# Nanobody edits against UPF0235 protein VDG1235_2232

The target is UPF0235 protein VDG1235_2232 from Verrucomicrobiota.

Target sequence: MPSSPTSQHILSVKVLPNASRSEIAGWLEDGSLKIRIQSPPQDGKANKALIAFLAKETGVSKNQISIARGETSRQKLIAFERLSSSQWQRLPRP

Starting nanobody (VHH), numbered sequentially along the chain: DVQLQASGGGSVQAGGSLRLSCVASQNLYGVREVGWYRQVPGSQRERVALIAGPFTEYAGSVEGRFTISRDNAKNSIYLQMNNLKPEDSAVYYCRAGFSTGYWGQGTQVTVSS

Backbone model:
């Protein structure tokens, strides 16, 4: 049995801020999850809203989620710590 | 289940190059991440390279020498390994991450000084 080579799950997302409501809007061809966020884009507000949204969708606490890349970009690499397989599977597939 | 078959390993002298290939049994559309990992006996398998969306990540020990790529039309993932060092010797595994991670069989890379 291979050892567990990653201690975290990685998800690429594309964030669309200023939405009327936060929702998952589908998958992009590159495997990124498109997410609309009900928040302005500036001053880290969209980032906080994104983390809160993902925590709710997966059932983890916010402190298990971080932005590993793209903190100031719509295209972000998200890291989840201690995420179970069932929590990971709550995110939709194409 | 998705099956992954890795190949391209072998023996090479330090400074040499190898290209690993990994072919999936079905298309990789919608896969959240693909990657290459390596393991030496007695150690945990460690991530070497990763593609997730437009992002590419490398272990610090291989950055600048290794390049991960994918060809969705061929259901394939590649690792170009240049300027190989003896410490790169390991069994290399490919992985495709849907909701469940799928692993390929390993391919041995041996770099002699």
């Amino acid at each position: 049995m291979p050892s567990s080579p990653t201690s975290q799950h990685i998800l690429s997302v594309k964030v669309l801020p200023n939405a009327s409501r936060s929702e998952i809007a589908g998958w992009l061809e590159d495997g990124s999850l498109k997410i609309r966020i009900q928040s302005p884009p500036q001053d880290g507000k969209a980032n906080k809203a994104l983390i809160a949204f993902l925590a709710k969708e997966t059932g983890v606490s916010k402190n298990q989620i971080s932005i590993a890349r793209g903190e100031t970009s719509r295209q972000k690499l998200i890291a989840f710590e201690r995420l179970s397989s069932s929590q990971w599977q709550r995110l939709p597939r194409p | 289940d998705v099956q992954l078959q890795a190949s391209g390993g072998g023996s090479v002298q330090a400074g040499g190059s190898l290209r690993l290939s990994c072919v999936a049994s079905q298309n990789l559309y919608g896969v959240r991440e693909v990657g290459w990992y390596r393991q030496v006996p007695g150690s945990q398998r460690e991530r070497v390279a990763l593609i997730a969306g437009p992002f590419t990540e490398y272990a610090g020990s291989v950055e600048g020498r290794f390049t991960i790529s994918r060809d969705n039309a061929k259901n394939s993932i590649y690792l170009q390994m240049n300027n190989l060092k003896p410490e790169d010797s390991a069994v290399y595994y490919c992985r495709a991450g849907f909701s469940t991670g799928y692993w390929g069989q390993g391919t041995q890379v041996t770099v002699s000084s």

All structures and binding effects described here are computed predictions, not measurements.

## Y to R at position 29

Under Y to R at position 29, predicted binding is about the same as for the starting design. In the binder's CDR1, Y29 rests against the target's loop residue E29, and arginine replaces that contact with a salt bridge. The charges match, but water may compete for the pair enough to cancel any gain. The starting design remains the current lead.

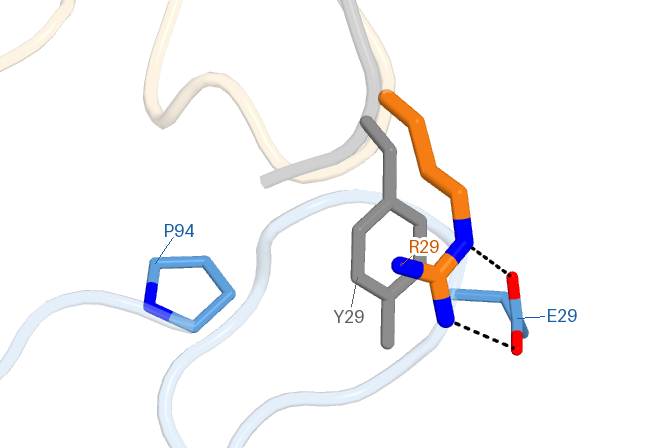
Binder Y to R at position 29, with the old side chain gray, the new one orange, and target E29 and P94 blue. Throughout, dashed lines are the polar contacts of just the one model drawn; the text follows the consensus of the predictions, so the two can differ.

## F to Y at position 55

F to Y at position 55 seems, in the prediction, to hurt binding badly. The binder's F55, in CDR2, lies against target S12, R69, Q75, K76 and L77, mostly strand residues. With tyrosine, no reliable complex emerges. The only addition is a hydroxyl, which suggests the site lacks either room or a hydrogen-bond partner for it. The current lead stands.

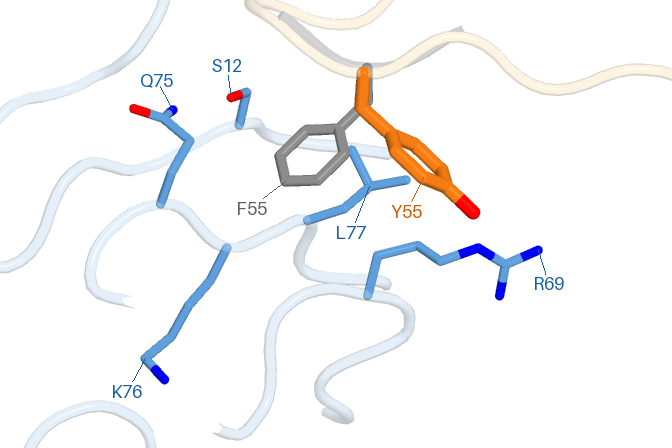
Binder F to Y at position 55, laid onto the earlier pose, with target S12, R69, Q75, K76 and L77.

## A to I at position 52, F to Y at position 55

With these edits, the binder is expected to bind far less avidly. Its A52, in CDR2, only grazes target I10, S12 and L77, so a larger hydrophobe could in principle fill a gap. However, the variant has no dependable placement on the target. Y55 alone does the same, leaving the effect of I52 unknown. Neither edit is kept.

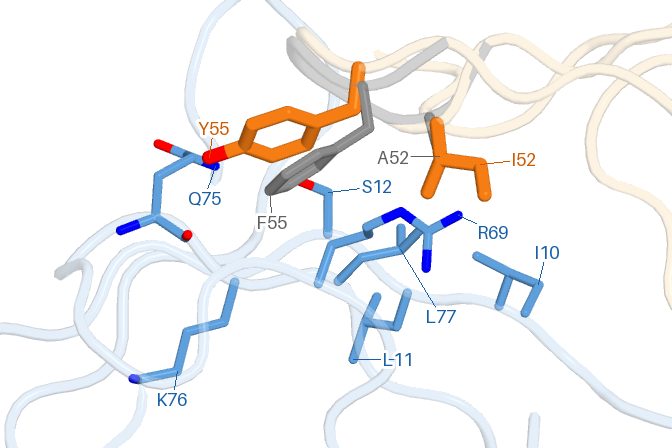
Binder A to I at position 52 and F to Y at position 55, laid onto the earlier pose, with target I10, S12, R69 and L77.

## A to M at position 52

Under A to M at position 52, predicted binding is far worse. Alanine's light touch on target I10, S12 and L77 gives way to an uncertain binding mode. Methionine is flexible and suits hydrophobic neighbours, so size is the likelier problem: sparse contact need not mean spare room. The binder keeps A52.

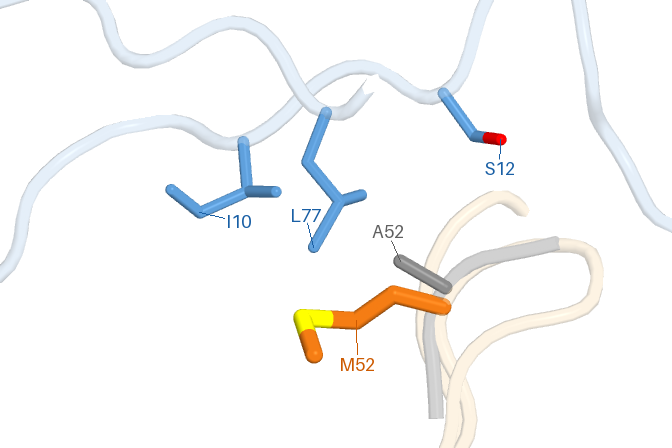
Binder A to M at position 52, with target I10, S12 and L77.

## F to Y at position 55, F to L at position 98

This pair seems to hurt modelled binding severely. The binder's F98, in CDR3, hydrogen-bonds to target W88 through its backbone, which leucine could also do. The variant cannot be placed reliably, but Y55 is enough to account for that, so little is learned about L98. Both edits are dropped.

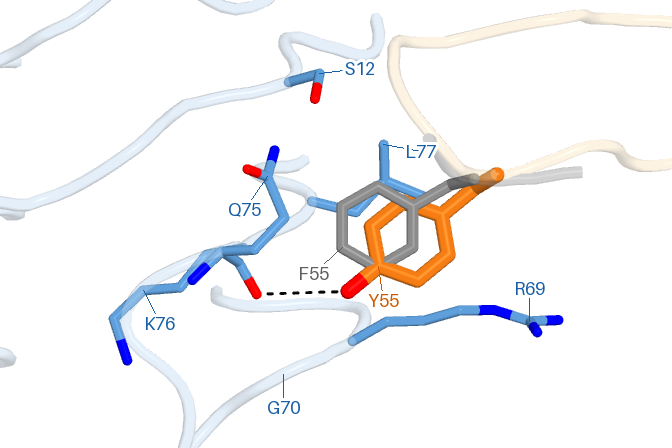
Binder F to Y at position 55, with target S12, R69, G70, Q75, K76 and L77.

## P to I at position 54, F to L at position 55

With these CDR2 edits, the binder is predicted to bind far less avidly. Its P54 sits against target Q75, next to the broad contact made by F55, and the variant has no well-defined docking position. Losing proline may loosen the loop, and leucine lacks the ring's flat face, but the two effects cannot be separated. The current lead is unchanged.

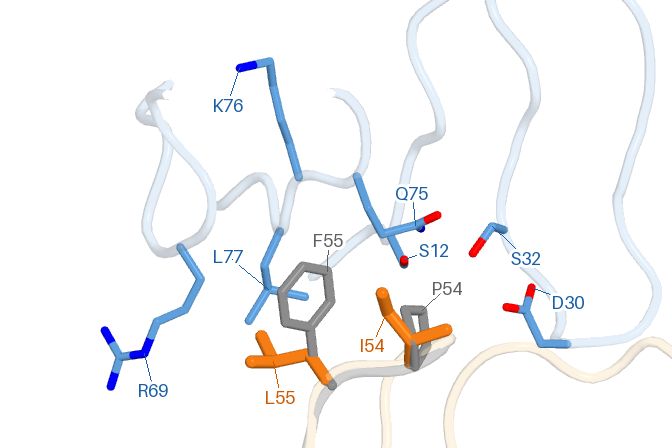
Binder P to I at position 54 and F to L at position 55, laid onto the earlier pose, with target S12, R69, Q75 and L77.

## G to Y at position 30, E to L at position 57

Under these edits, predicted binding is far better. The binder's G30, in CDR1, only brushes target P94. Y30 lies against target W27, L28, E29 and P94, and its backbone hydrogen-bonds to that of E29. In CDR2, binder E57 contacts target L77 and forms a salt bridge with R69, whereas L57 gives up the bridge and meets target I10 and L77. Binder S99 loses its contact with target Q89.

Both edits plausibly bury more hydrophobic surface, though neither can be credited alone. Both carry forward in the new current lead.

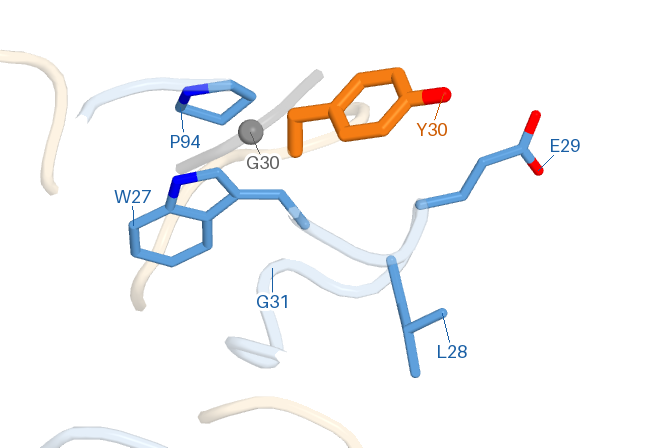
Binder G to Y at position 30, with target W27, L28, E29, G31 and P94.

## A to I at position 52, F to L at position 55

This combination seems very harmful to predicted binding. It adds a branched side chain where binder A52 skims target I10, S12 and L77, and removes the neighbouring F55 ring. No trustworthy complex results. Crowding at 52 and a poorer fit at 55 are both possible causes. The current lead stays.

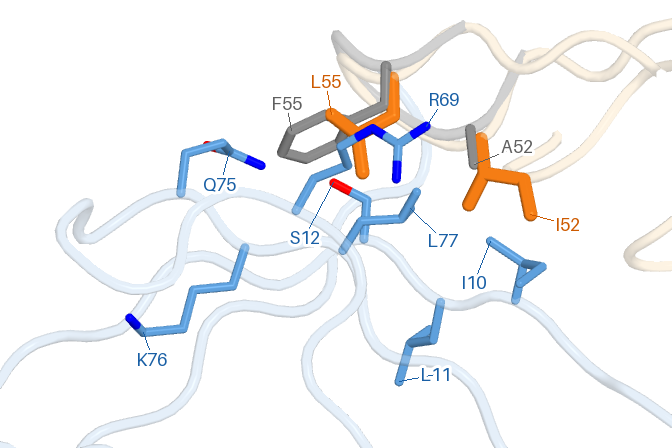
Binder A to I at position 52 and F to L at position 55, laid onto the earlier pose, with target I10, S12, R69 and L77.

## Y to L at position 30, L to I at position 50

With this pair, the binder is expected to bind less avidly. Its L30 still reaches target E29 and P94, but loses W27, L28 and the backbone hydrogen bond to E29. In CDR2, I50 contacts target I10 just as L50 does. The visible losses point to position 30, although the edits are not tested apart. Neither is adopted.

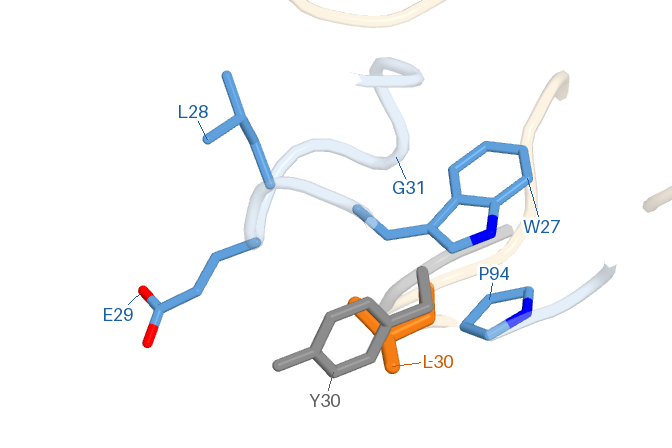
Binder Y to L at position 30, with target W27, L28, E29, G31 and P94.

## R to S at position 32

Under R to S at position 32, predicted binding is better. The binder's R32, in CDR1, lies against target W27 and W88 and hydrogen-bonds to the backbone of L91 and P92. Serine keeps the tryptophan contacts and loses those bonds, so the contacts alone do not explain the gain. In this setting, confining a long, charged side chain may cost more than its bonds return. S32 joins the current lead.

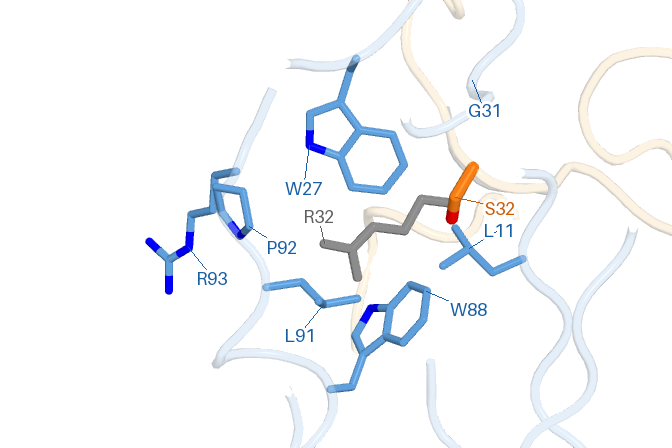
Binder R to S at position 32, with target W27, W88, L91 and P92.

## F to L at position 55, L to A at position 57

These edits seem to hurt computed binding greatly. Binder L55 retains target Q75, K76 and L77 but no longer reaches S12 or R69. Where binder L57 presses against target L77, alanine only grazes L77 and R69. Binder R47 gains contact with target P5, and the A52 backbone bonds to target S12, but these apparently cannot offset a thinner hydrophobic patch. The current lead holds.

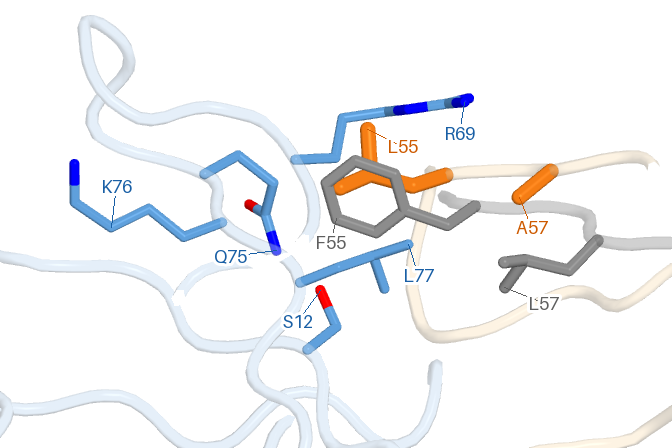
Binder F to L at position 55 and L to A at position 57, with target S12, R69, Q75, K76 and L77.

## Y to F at position 29, Y to G at position 30

With these CDR1 edits, the binder is predicted to bind less avidly. Its F29 keeps target E29 and adds L28, but G30 merely skims the surface that Y30 covers and loses the backbone bond to E29. Elsewhere, binder F98 gains target L83 while binder L50 loses target I10. A ring at 29 apparently cannot stand in for one at 30. Both edits are discarded.

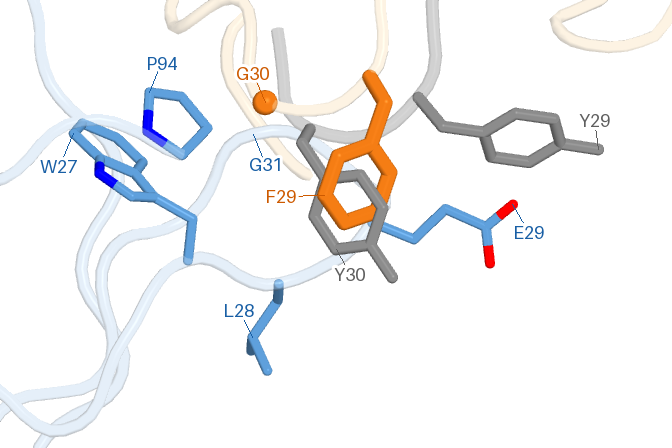
Binder Y to F at position 29 and Y to G at position 30, with target W27, L28, E29 and P94.

## E to T at position 33, A to Q at position 52

Under this pair, predicted binding is far worse. Binder E33, in CDR1, and A52 both lightly touch target I10, and the variant's position on the target is unresolved. Glutamine brings bulk and polarity close to target I10 and L77, which fits the crowding inferred for methionine. The share due to T33 is unknown. The current lead remains.

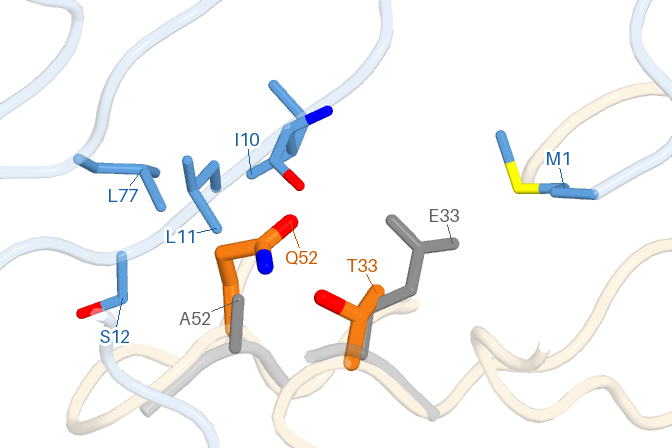
Binder E to T at position 33 and A to Q at position 52, laid onto the earlier pose, with target I10, S12 and L77.

## F to I at position 55, L to I at position 57

The two isoleucines seem to hurt predicted binding sharply. Binder I55 holds target Q75 and L77 but loses S12, R69 and K76, while I57 keeps L77 and adds R69. Binder E33 gains target I10, but hydrogen bonds disappear from binder R47 to the target's Q8 backbone and between the backbones of binder G53 and target D30. Hydrophobicity without the ring's shape appears insufficient here. Neither edit is kept.

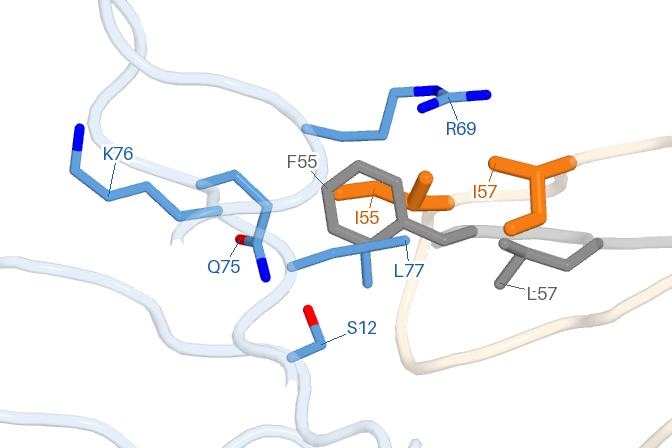
Binder F to I at position 55 and L to I at position 57, with target S12, R69, Q75, K76 and L77.

## Y to N at position 30, S to R at position 32

With these edits, the binder is expected to bind far less avidly. Its small, polar N30 keeps only target P94. Binder R32 retains target W27 and W88, adds L11 and bonds to the P92 backbone. Binder Y29 loses target E29, and binder G53 loses its bond to target D30, suggesting a looser hold on that whole target loop. Either edit may contribute, and the current lead stands.

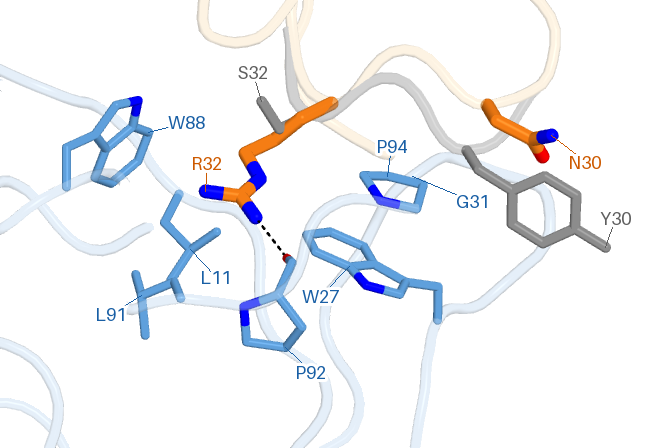
Binder Y to N at position 30 and S to R at position 32, with target L11, W27, W88, P92 and P94.

## G to E at position 97, S to Q at position 99

Under these CDR3 edits, predicted binding is better. Binder G97 has no consistent target contact, whereas E97 lies against target W88 and hydrogen-bonds to it. Binder S99 only brushes target M1. Q99 contacts target R93, bonds to the backbone of L91 and P92, and bonds through its own backbone to Q89.

The binder also shifts on the target, and its R47 and T100 gain hydrogen bonds to target Q8 and Q89, respectively. Longer polar side chains plausibly suit the free bonding groups near the target's C-terminus, but the gain belongs to the pair and the shift together. Both edits enter the current lead.

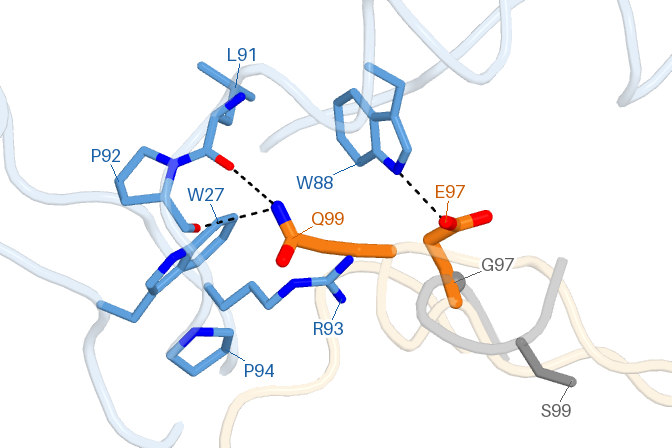
Binder G to E at position 97 and S to Q at position 99, the old binder laid onto the new pose, with target W88, L91, P92 and R93.

## S to R at position 32, Q to S at position 99

This pair seems to matter little for predicted binding. Binder S99 gives up the glutamine's hydrogen bonds and only grazes target W88, Q89 and R93. Binder S32 touches just target W27 in the current lead, while R32 adds contact with W88 and a bond to its backbone. The changes may offset each other, which suggests that arginine's value at 32 depends on its neighbours. The current lead is retained.

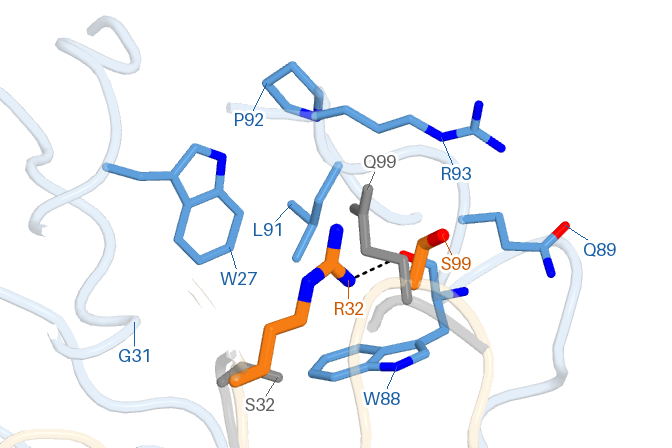
Binder S to R at position 32 and Q to S at position 99, with target W27, W88, Q89, L91, P92 and R93.

## S to G at position 32, E to F at position 33

With these edits, the binder is predicted to bind less avidly. Its G32 loses target W27 and only brushes G31, while F33 makes firmer contact with target I10 than glutamate does. Binder Q99 gains contact with target Q89 but loses its bond to the P92 backbone. Glycine may leave CDR1 too flexible, or the ring may disturb its neighbours. Neither edit carries forward.

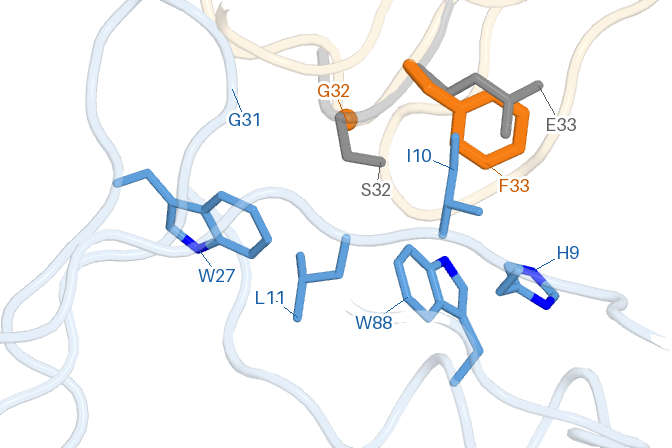
Binder S to G at position 32 and E to F at position 33, with target I10, W27 and G31.

## G to K at position 53, L to Y at position 57

Under these CDR2 edits, predicted binding is far worse. Binder G53 shares a backbone hydrogen bond with target D30, and binder L57 rests on target R69 and L77. The variant yields no credible bound arrangement. Lysine might complement D30 in charge, but so close an approach may require glycine, and tyrosine may crowd the patch beside binder F55. The current lead stays.

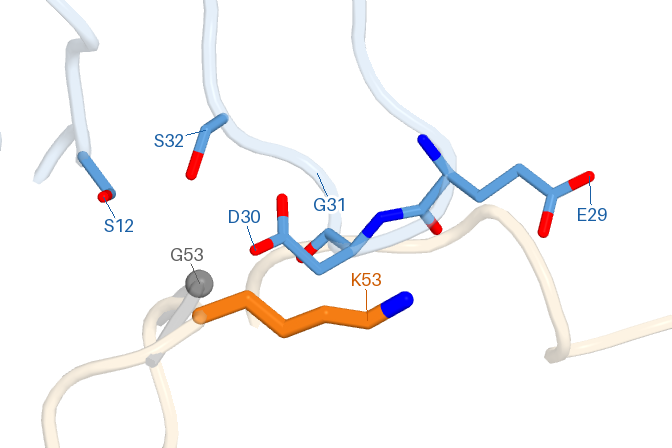
Binder G to K at position 53, laid onto the earlier pose, with target S12, E29, D30, G31 and S32.

## The final design and what the target favors

The best design carries G to Y at position 30, R to S at position 32, E to L at position 57, G to E at position 97 and S to Q at position 99. Its predicted binding is far better than that of the start, and its interface is modelled with confidence.

Final sequence: DVQLQASGGGSVQAGGSLRLSCVASQNLYYVSEVGWYRQVPGSQRERVALIAGPFTLYAGSVEGRFTISRDNAKNSIYLQMNNLKPEDSAVYYCRAEFQTGYWGQGTQVTVSS

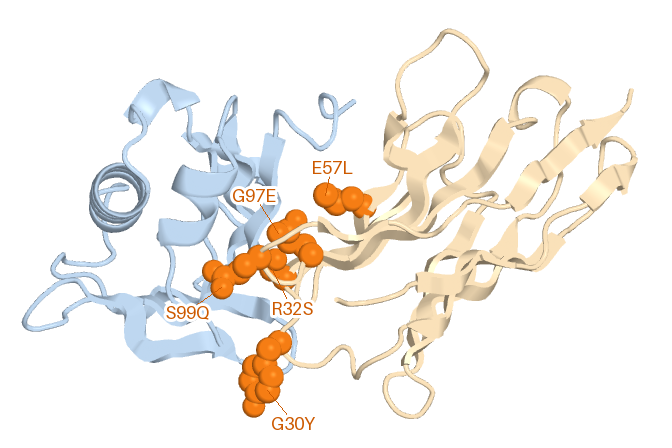
The whole final complex, with the target pale blue, the binder pale orange and the side chains that differ from the start as orange spheres.

In CDR2, the predictions favor phenylalanine at binder position 55, against target S12, R69, Q75, K76 and L77. Every variant replacing it fares far worse, although only tyrosine is tested alone. They also favor a small residue at 52 and, on evidence from paired edits, G53, P54 and a medium hydrophobe such as leucine at 57.

In CDR1, they favor tyrosine at 30, spanning target W27, L28, E29 and P94. Serine suits position 32 beside target W27, though arginine paired with S99 does about as well once E97 is present. In CDR3, they favor E97 and Q99 together, hydrogen-bonding to target W88, Q89, L91 and P92. Framework residues complete the modelled interface, with binder Y37 and W103 against target P5 and binder R47 bonded to target Q8.

The predictions argue against adding bulk at binder position 52, altering the ring at 55 or shrinking the side chain at 30. They also give little reason to chase salt bridges here: adding one to target E29 brings no clear gain, and the one to target R69 is lost in a large predicted improvement.